# Nanobody variants against a Flavobacteriales sensory transduction regulator

The starting design was a nanobody (VHH) that laid all three CDR loops across a mostly β-strand face of its target, a sensory transduction regulator from Flavobacteriales. Every structure here, like every gain, loss or tie in binding, was computed rather than measured.

Target sequence: MRNQIFRTVKEWLLDYEFNITLEDEAQRILIIEKESNGIKNMILIISDSILIMEQFLFEIKNPSEKIFLRLLQKNRDIVHGAFALDGTGRRVIFRDTLPTDNMAQNEVMASINSLGILVGEFTTEMLEMSK

Starting design: EVQLVESGGGLVQAGGSLRLSCAASGFTISAFDMDWYRQAPGKQRVVVASIDIDGSTGYSNSVKGRFTISRDNAKNTVYLQMNSLKPEDTAVYYCAATLDAIDTPVLNYWGQGTQVTVSS

The predicted pose of the binder on its target:
């Protein structure tokens, strides 16, 4: 059952011509890229009940309330997924999750495309925040 | 199969230099934070150099200024340039790759190690 979901997601990613740079079925992790679409080192974790999609975006060198406020405000504009911080509080990650029950190919691709759009629209601001 | 293989160790006189390499196969290092650890005889394994996915580096105080970590994602390889070597640098050196995804266990891959021996 779990391995079937893993293999199905893998086949969907290959259908959309993503490059798989890590396939670890035992740990239930895929890492993908398609840099022309803004997808660089996106991590997919396929558990029993949930698919998690994460991509590191940038590190905050000089944290401030202004930066965190802006990230939270931008989250309101994101259709699928959100900005999140890692355990250090300095790495900004795009993260989205989907339930695996009745999960469809277009739902996975919509989440991945949401990141592509975000990167395209927010690149300049992310570069300023990473300084 | 995921693998990290260290090379470039050996015997060198104090004051000398060595360059360690860590070649990855079965995965692409670009998504991973990469570290060099060392374990001296009778001591715990400790980190000596780190390089994250955006290229930021860190060093232990004992090696800062003498060791340089670098990554070449195109060659899927991490390096440790070790200059001004001292007998206390004698250890087995290990390469490690770390993926720290939110809400999941940290994924670590380790190499088998390469021996560095610095003679006085």
């Amino acid at each position: 059952m779990r391995n079937q979901i893993f293999r199905t997601v893998k086949e969907w990613l290959l259908d959309y011509e993503f490059n798989i740079t890590l396939e670890d079925e035992a740990q239930r992790i895929l890492i993908i890229e398609k840099e022309s679409n803004g997808i660089k080192n996106m991590i997919l974790i396929i558990s029993d009940s949930i698919l998690i999609m994460e991509q590191f975006l940038f590190e905050i060198k000089n944290p401030s309330e202004k930066i965190f406020l802006r990230l939270l405000q931008k989250n309101r504009d994101i259709v699928h997924g959100a900005f999140a911080l890692d355990g250090t509080g300095r790495r900004v990650i795009f993260r989205d999750t989907l339930p695996t029950d009745n999960m469809a190919q277009n739902e996975v691709m919509a989440s991945i495309n949401s990141l592509g759009i975000l990167v395209g629209e927010f690149t300049t601001e992310m570069l300023e925040m990473s300084k | 199969e995921v693998q990290l293989v260290e090379s470039g160790g050996g015997l060198v006189q104090a004051g000398g230099s060595l360059r360690l390499s860590c070649a990855a196969s079965g995965f692409t290092i670009s998504a991973f934070d990469m570290d060099w650890y060392r374990q001296a005889p009778g001591k715990q394994r400790v980190v000596v150099a780190s390089i994250d996915i955006d290229g930021s580096t860190g060093y232990s105080n004992s090696v800062k200024g003498r060791f340089t970590i670098s990554r070449d994602n195109a060659k899927n390889t991490v390096y440790l340039q070790m200059n001004s070597l001292k007998p206390e640098d004698t250890a087995v050196y290990y390469c490690a790759a770390t993926l720290d995804a939110i809400d999941t266990p940290v994924l670590n891959y380790w190499g088998q190690g390469t021996q560095v021996t610095v003679s006085s």

Numbering is sequential along each chain, with no antibody scheme applied. Target residues are always labelled as such, and all others belong to the binder.

In CDR1, F27 rested on target L22, A31 and F32 met target I31, and S30 hydrogen-bonded to target N41. D33 formed a salt bridge with target R91. In CDR2, I53 lay against target F56, while D52 and D54 sat near the likewise acidic target E59.

In CDR3, L99 covered target I31 and I43, the I102 backbone hydrogen-bonded to target E54, and D103 paired with target R95. L107 leaned on target Q27 and I29, and Y109 hydrogen-bonded to target D24.

## Aromatic and polar contacts across the loops

The first step combined F32Y, at a ring touching target I31, with D54A, which removed the acid near target E59. The variant was predicted to associate far less readily than the starting design, which remained the working design. No reliable pose emerged, so contacts cannot explain the loss or assign it to either mutation.

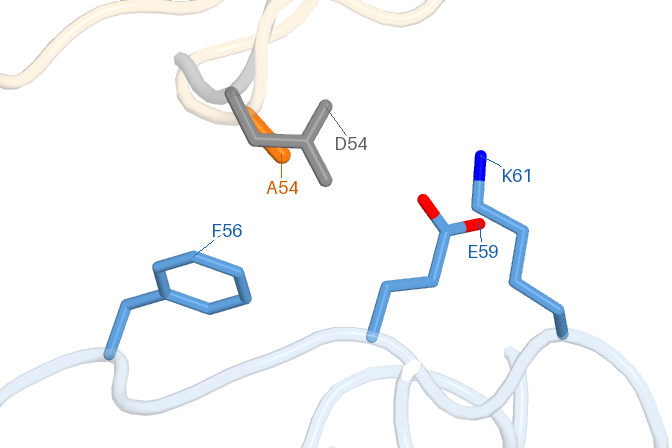
D54A near target F56, E59 and K61, with the old side chain in gray, the new one in orange and target residues in blue. Here and below, any dashes link polar atoms that lie close in one sampled model; a bond that most other predictions lack is treated as absent in the text.

Y109E replaced the tyrosine that hydrogen-bonded to target D24. Per the model, it lowered affinity sharply. This variant could not be placed with confidence either, but trading a hydrogen-bond donor for a carboxylate beside an aspartate would plausibly turn attraction into repulsion.

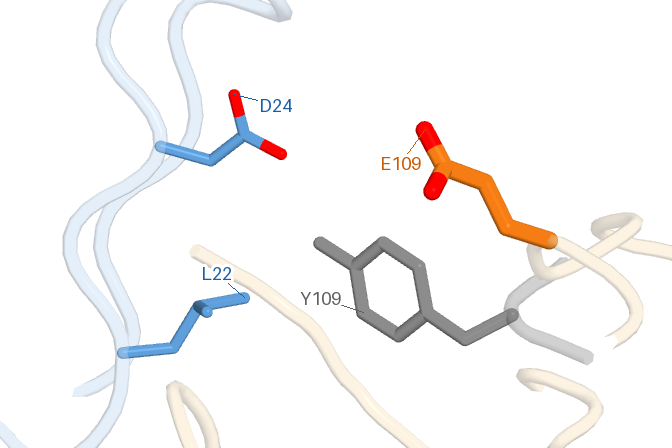
Y109E laid onto the earlier design's pose, beside target L22 and D24.

S30L changed a serine that held target N41 through both backbone and side chain. The prediction was that it was highly detrimental to binding. Leucine lay against target K40 and N41 with neither hydrogen bond, suggesting that nonpolar contact was a poor substitute at this polar spot.

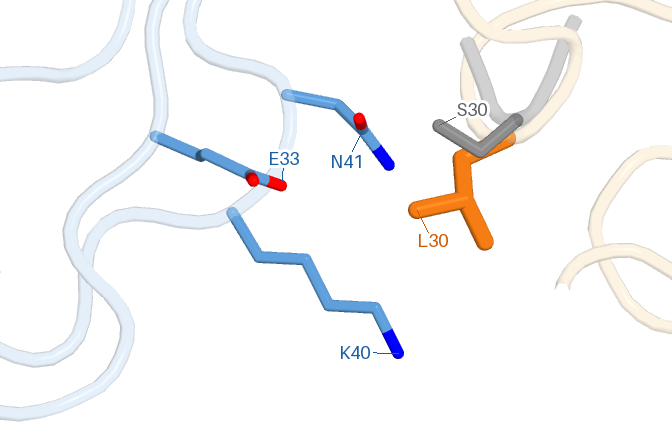
S30L with target E33, K40 and N41.

## CDR3 by target I29 and CDR2 by target F56

V106I lengthened a CDR3 valine that had no consistent contact with the target. Versus the working design, it was predicted to bind better, and it was carried forward. Isoleucine reached target I29 and I45, so one extra carbon probably closed a hydrophobic gap. S30 lost its backbone hydrogen bond to target N41 but kept the side-chain one.

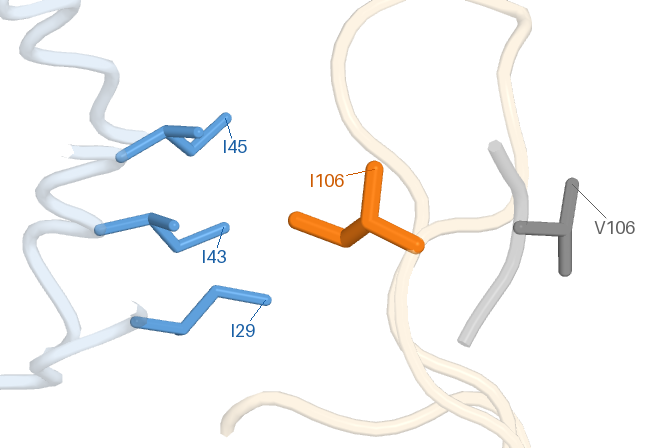
V106I with target I29, I43 and I45.

The next step paired F27L, at the ring on target L22, with D54I, at an aspartate now lying against target F56 and E59. With both made, modelled binding stayed about level, and neither was kept. L27 only grazed target T21 and L22, while I54 touched target F56, E59 and R91. D103 also moved from target D86 and G87 to a salt bridge with target R95, close to the acidic target E54. A loss in CDR1 may have offset a gain in CDR2, though neither mutation was tested alone.

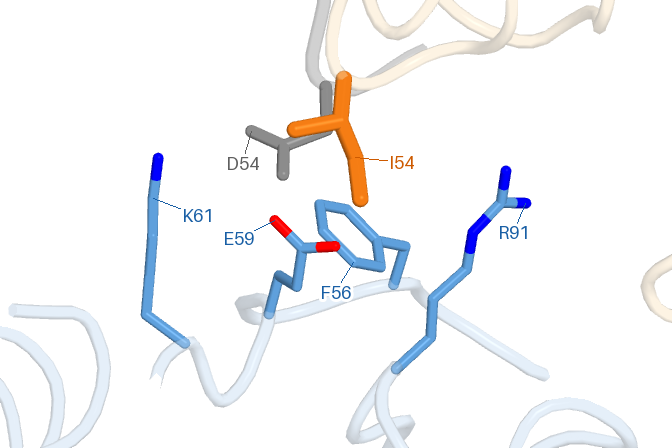
D54I with target F56, E59, K61 and R91.

## The surface around target I31 and N41

A31Y put a large ring in place of an alanine nestled against target I31 and N41. The variant was computed to associate much less readily than the working design. Tyrosine kept only the contact with target N41, and S30 lost its hydrogen bond there. Farther off, D103 drew away from target D86 and I102 picked up target L85. The ring was probably too bulky for CDR1 to sit close.

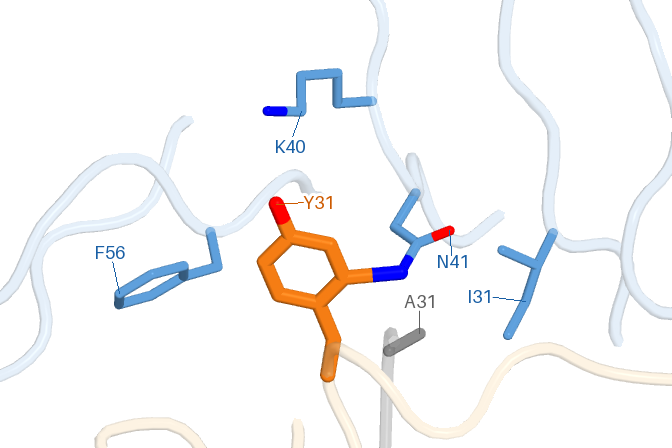
A31Y with target I31, K40, N41 and F56.

L99Q introduced an amide where leucine spanned target I31 and I43. According to the model, affinity fell steeply. Glutamine touched only target I43, and D103 lost its contacts with target D86 and G87. A polar group likely made a poor cover for two isoleucines, whose side chains offer no hydrogen bonds.

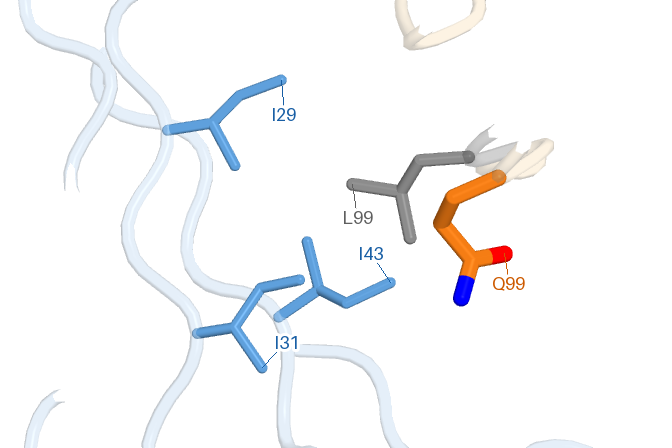
L99Q with target I29, I31 and I43.

S30H replaced the serine whose side chain still hydrogen-bonded to target N41. Relative to the working design, it was predicted to be very harmful to binding. Histidine scarcely reached target N41, and a new backbone hydrogen bond between T28 and target T21 did not make up the difference. Together with S30L, this suggested that the site suited a small hydrogen-bonding residue.

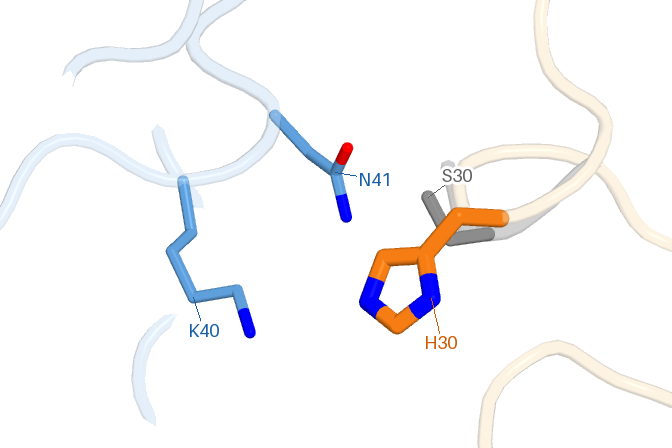
S30H with target K40 and N41.

T28P placed proline at a CDR1 threonine resting on target T21. It bound better than the working design in the model, and it joined V106I. Proline kept target T21 and added target I31. Its ring probably extended the hydrophobic contact, and its restricted backbone may also have steadied the loop.

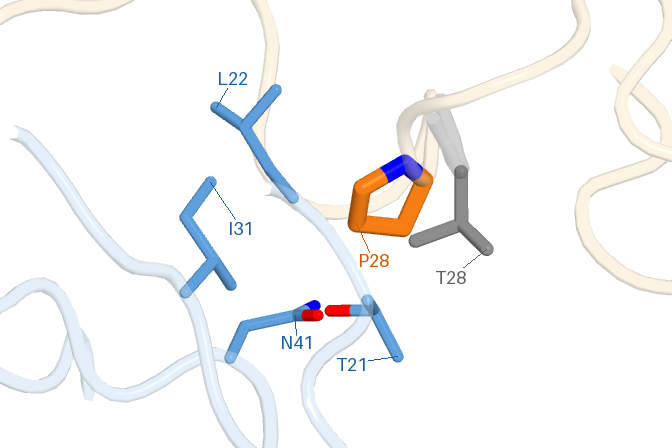
T28P with target T21, L22, I31 and N41.

P28Q and L99I together changed the proline on target T21 and I31 and the leucine on target I31 and I43. Making both sent predicted binding far down. Q28 retained only target T21, I99 retained only target I43, and I53 lost a contact with target R91. Uncovering target I31 from two sides was a likely cause, although each mutation's share is unknown.

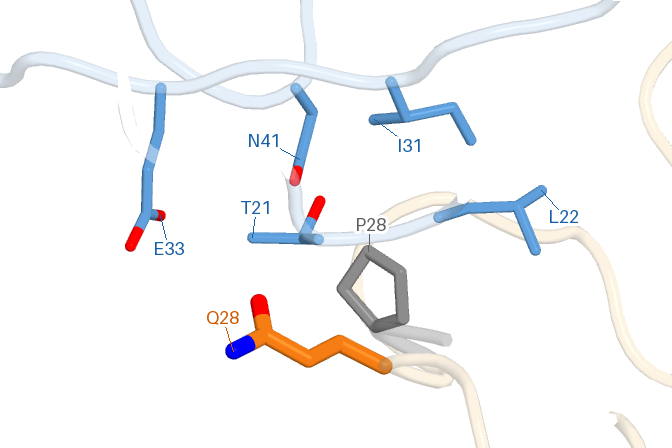
P28Q with target T21, L22, I31, E33 and N41.

## CDR2 and the edges of the interface

D54V came with D100F. D54 had pressed against the like-charged target E59 while forming a salt bridge with target R91, and D100 had only brushed target I43. The variant was predicted to associate more readily, and both mutations entered the working design. V54 lay on target F56 and E59, whereas F100 still made only glancing contact with target I43. Target R91 lost its salt bridges to positions 33 and 54 and its contact with I53. Replacing charge repulsion with nonpolar packing may have outweighed those losses, but neither mutation can be credited alone.

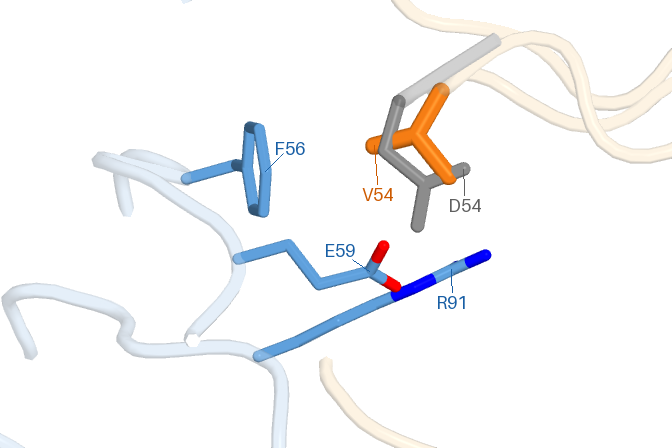
D54V with target F56, E59 and R91.

P28T undid the proline on target T21 and I31, while L107V shortened a leucine touching target D24, Q27 and I29. Per the model, the pair lowered affinity. T28 no longer reached target I31, and V107 no longer reached target D24. The earlier T28P result suggests that the reversion contributed, leaving the effect of L107V uncertain.

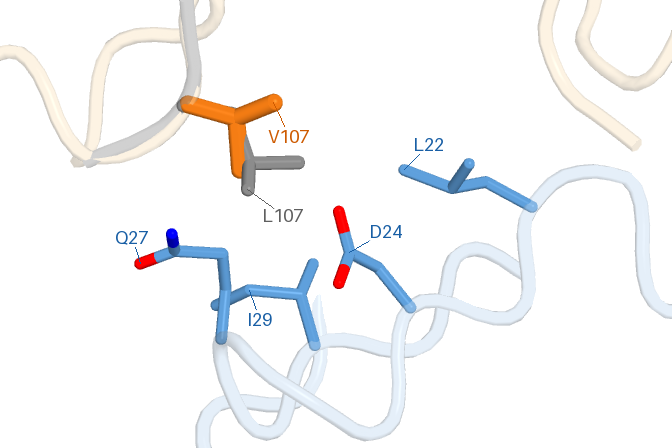
L107V with target L22, D24, Q27 and I29.

F100M exchanged the ring that skimmed target I43 for a flexible chain. It was computed to be roughly neutral for binding, and F100 stayed. Methionine made equally little contact, which suggested that the interface did not depend on an aromatic ring here.

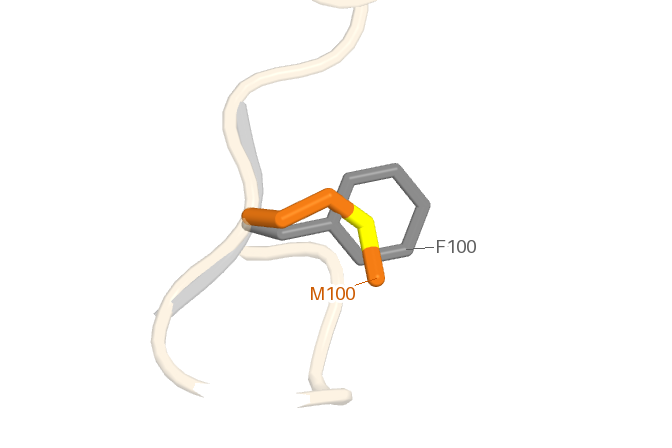
F100M, with no target residue close enough to be drawn.

G26S added a small side chain to a glycine at the fringe of target T21 and L22. Versus the working design, it was predicted to bind about equally well, and it was not adopted. Serine remained just as peripheral, probably too far out to matter.

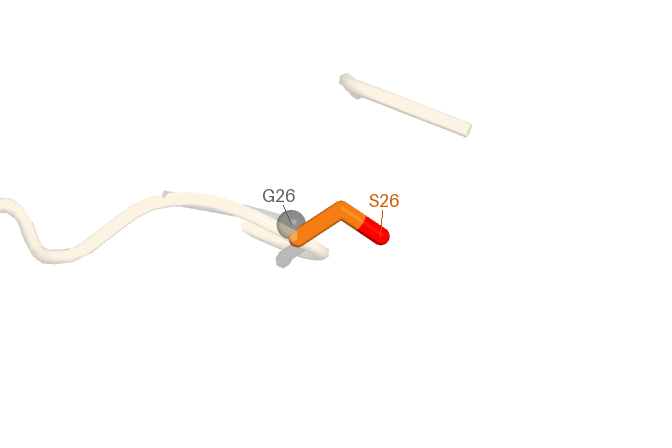
G26S, with no target residue near enough to appear.

## CDR3 from target I43 to target E54

L99G removed the side chain bridging target I31 and I43. With this mutation, modelled binding went down. Glycine made no lasting contact, and Y109 lost its packing against target L22. The hydrophobic patch was presumably left partly bare, and the loop may have loosened.

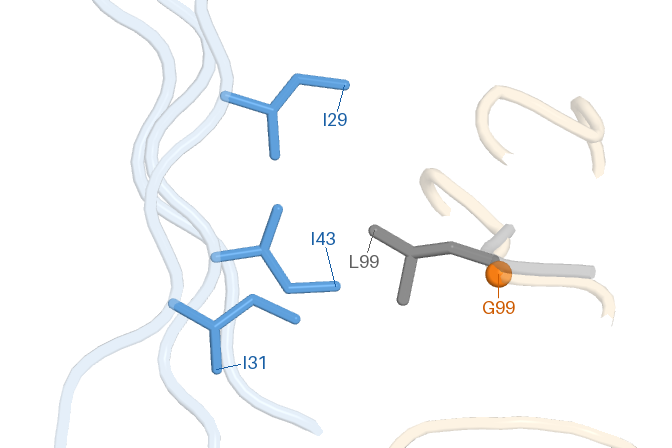
L99G with target I29, I31 and I43.

L99H put a polar ring in place of the same leucine on target I31 and I43. The variant was expected to associate less readily than the working design. Histidine touched only target I43. D33 regained its salt bridge with target R91, but D52 approached target E59 and D103 left target D86 and G87. Every replacement at position 99 had lost target I31, which pointed to leucine's shape as well as its nonpolar character.

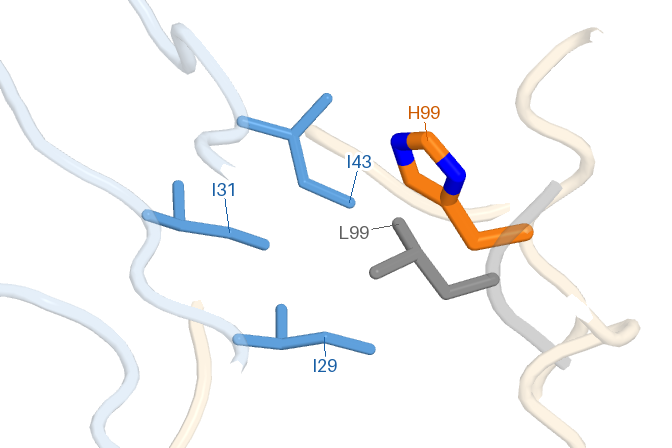
L99H with target I29, I31 and I43.

I102L altered a residue that lay against target E54 and D86 and hydrogen-bonded to the former through its backbone. It came with N108T, at a position without stable target contact. By the model's estimate, the pair left affinity about unchanged, and neither was kept. L102 lost the packing but held the hydrogen bond, and T108 stayed clear of the target. The backbone at position 102 may therefore have mattered more than the exact side chain.

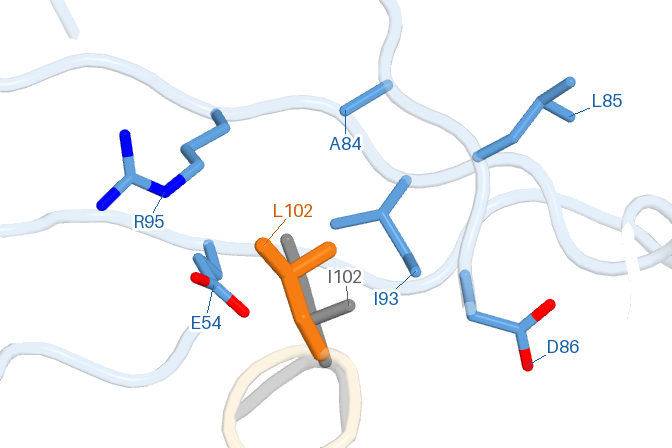
I102L with target E54, A84, L85, D86, I93 and R95.

## The whole interface

The best design carried T28P, D54V, D100F and V106I. It was predicted to bind far better than the start, with a confidently modelled interface.

Final design: EVQLVESGGGLVQAGGSLRLSCAASGFPISAFDMDWYRQAPGKQRVVVASIDIVGSTGYSNSVKGRFTISRDNAKNTVYLQMNSLKPEDTAVYYCAATLFAIDTPILNYWGQGTQVTVSS

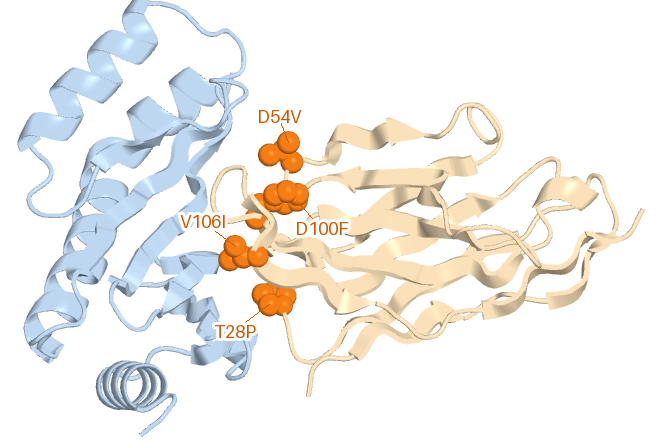
The final complex, with the target in pale blue, the binder in pale orange and the side chains that differ from the start as orange spheres.

The predictions favored close nonpolar cover of the target's strands. P28, F32 and L99 converged on target I31, with L99 also reaching target I43. I106 lay on target I29 and I45, with L107 beside it, and F27 sat on target L22. I53 and V54 met target F56, although the evidence for valine came only from a paired mutation.

Among polar contacts, the predictions favored a small hydrogen-bonding S30 for target N41 and the Y109 donor for target D24. The best design also kept hydrogen bonds from the I102 backbone to target E54 and from D103 to the backbone of target G87, plus a salt bridge from D52 to target R91. Positions 26, 100, 102 and 108 tolerated the changes tried.

By these predictions, the things to avoid were bulk at positions 30 and 31, an acid facing target D24, and replacements for L99 or P28 that gave up contact with target I31.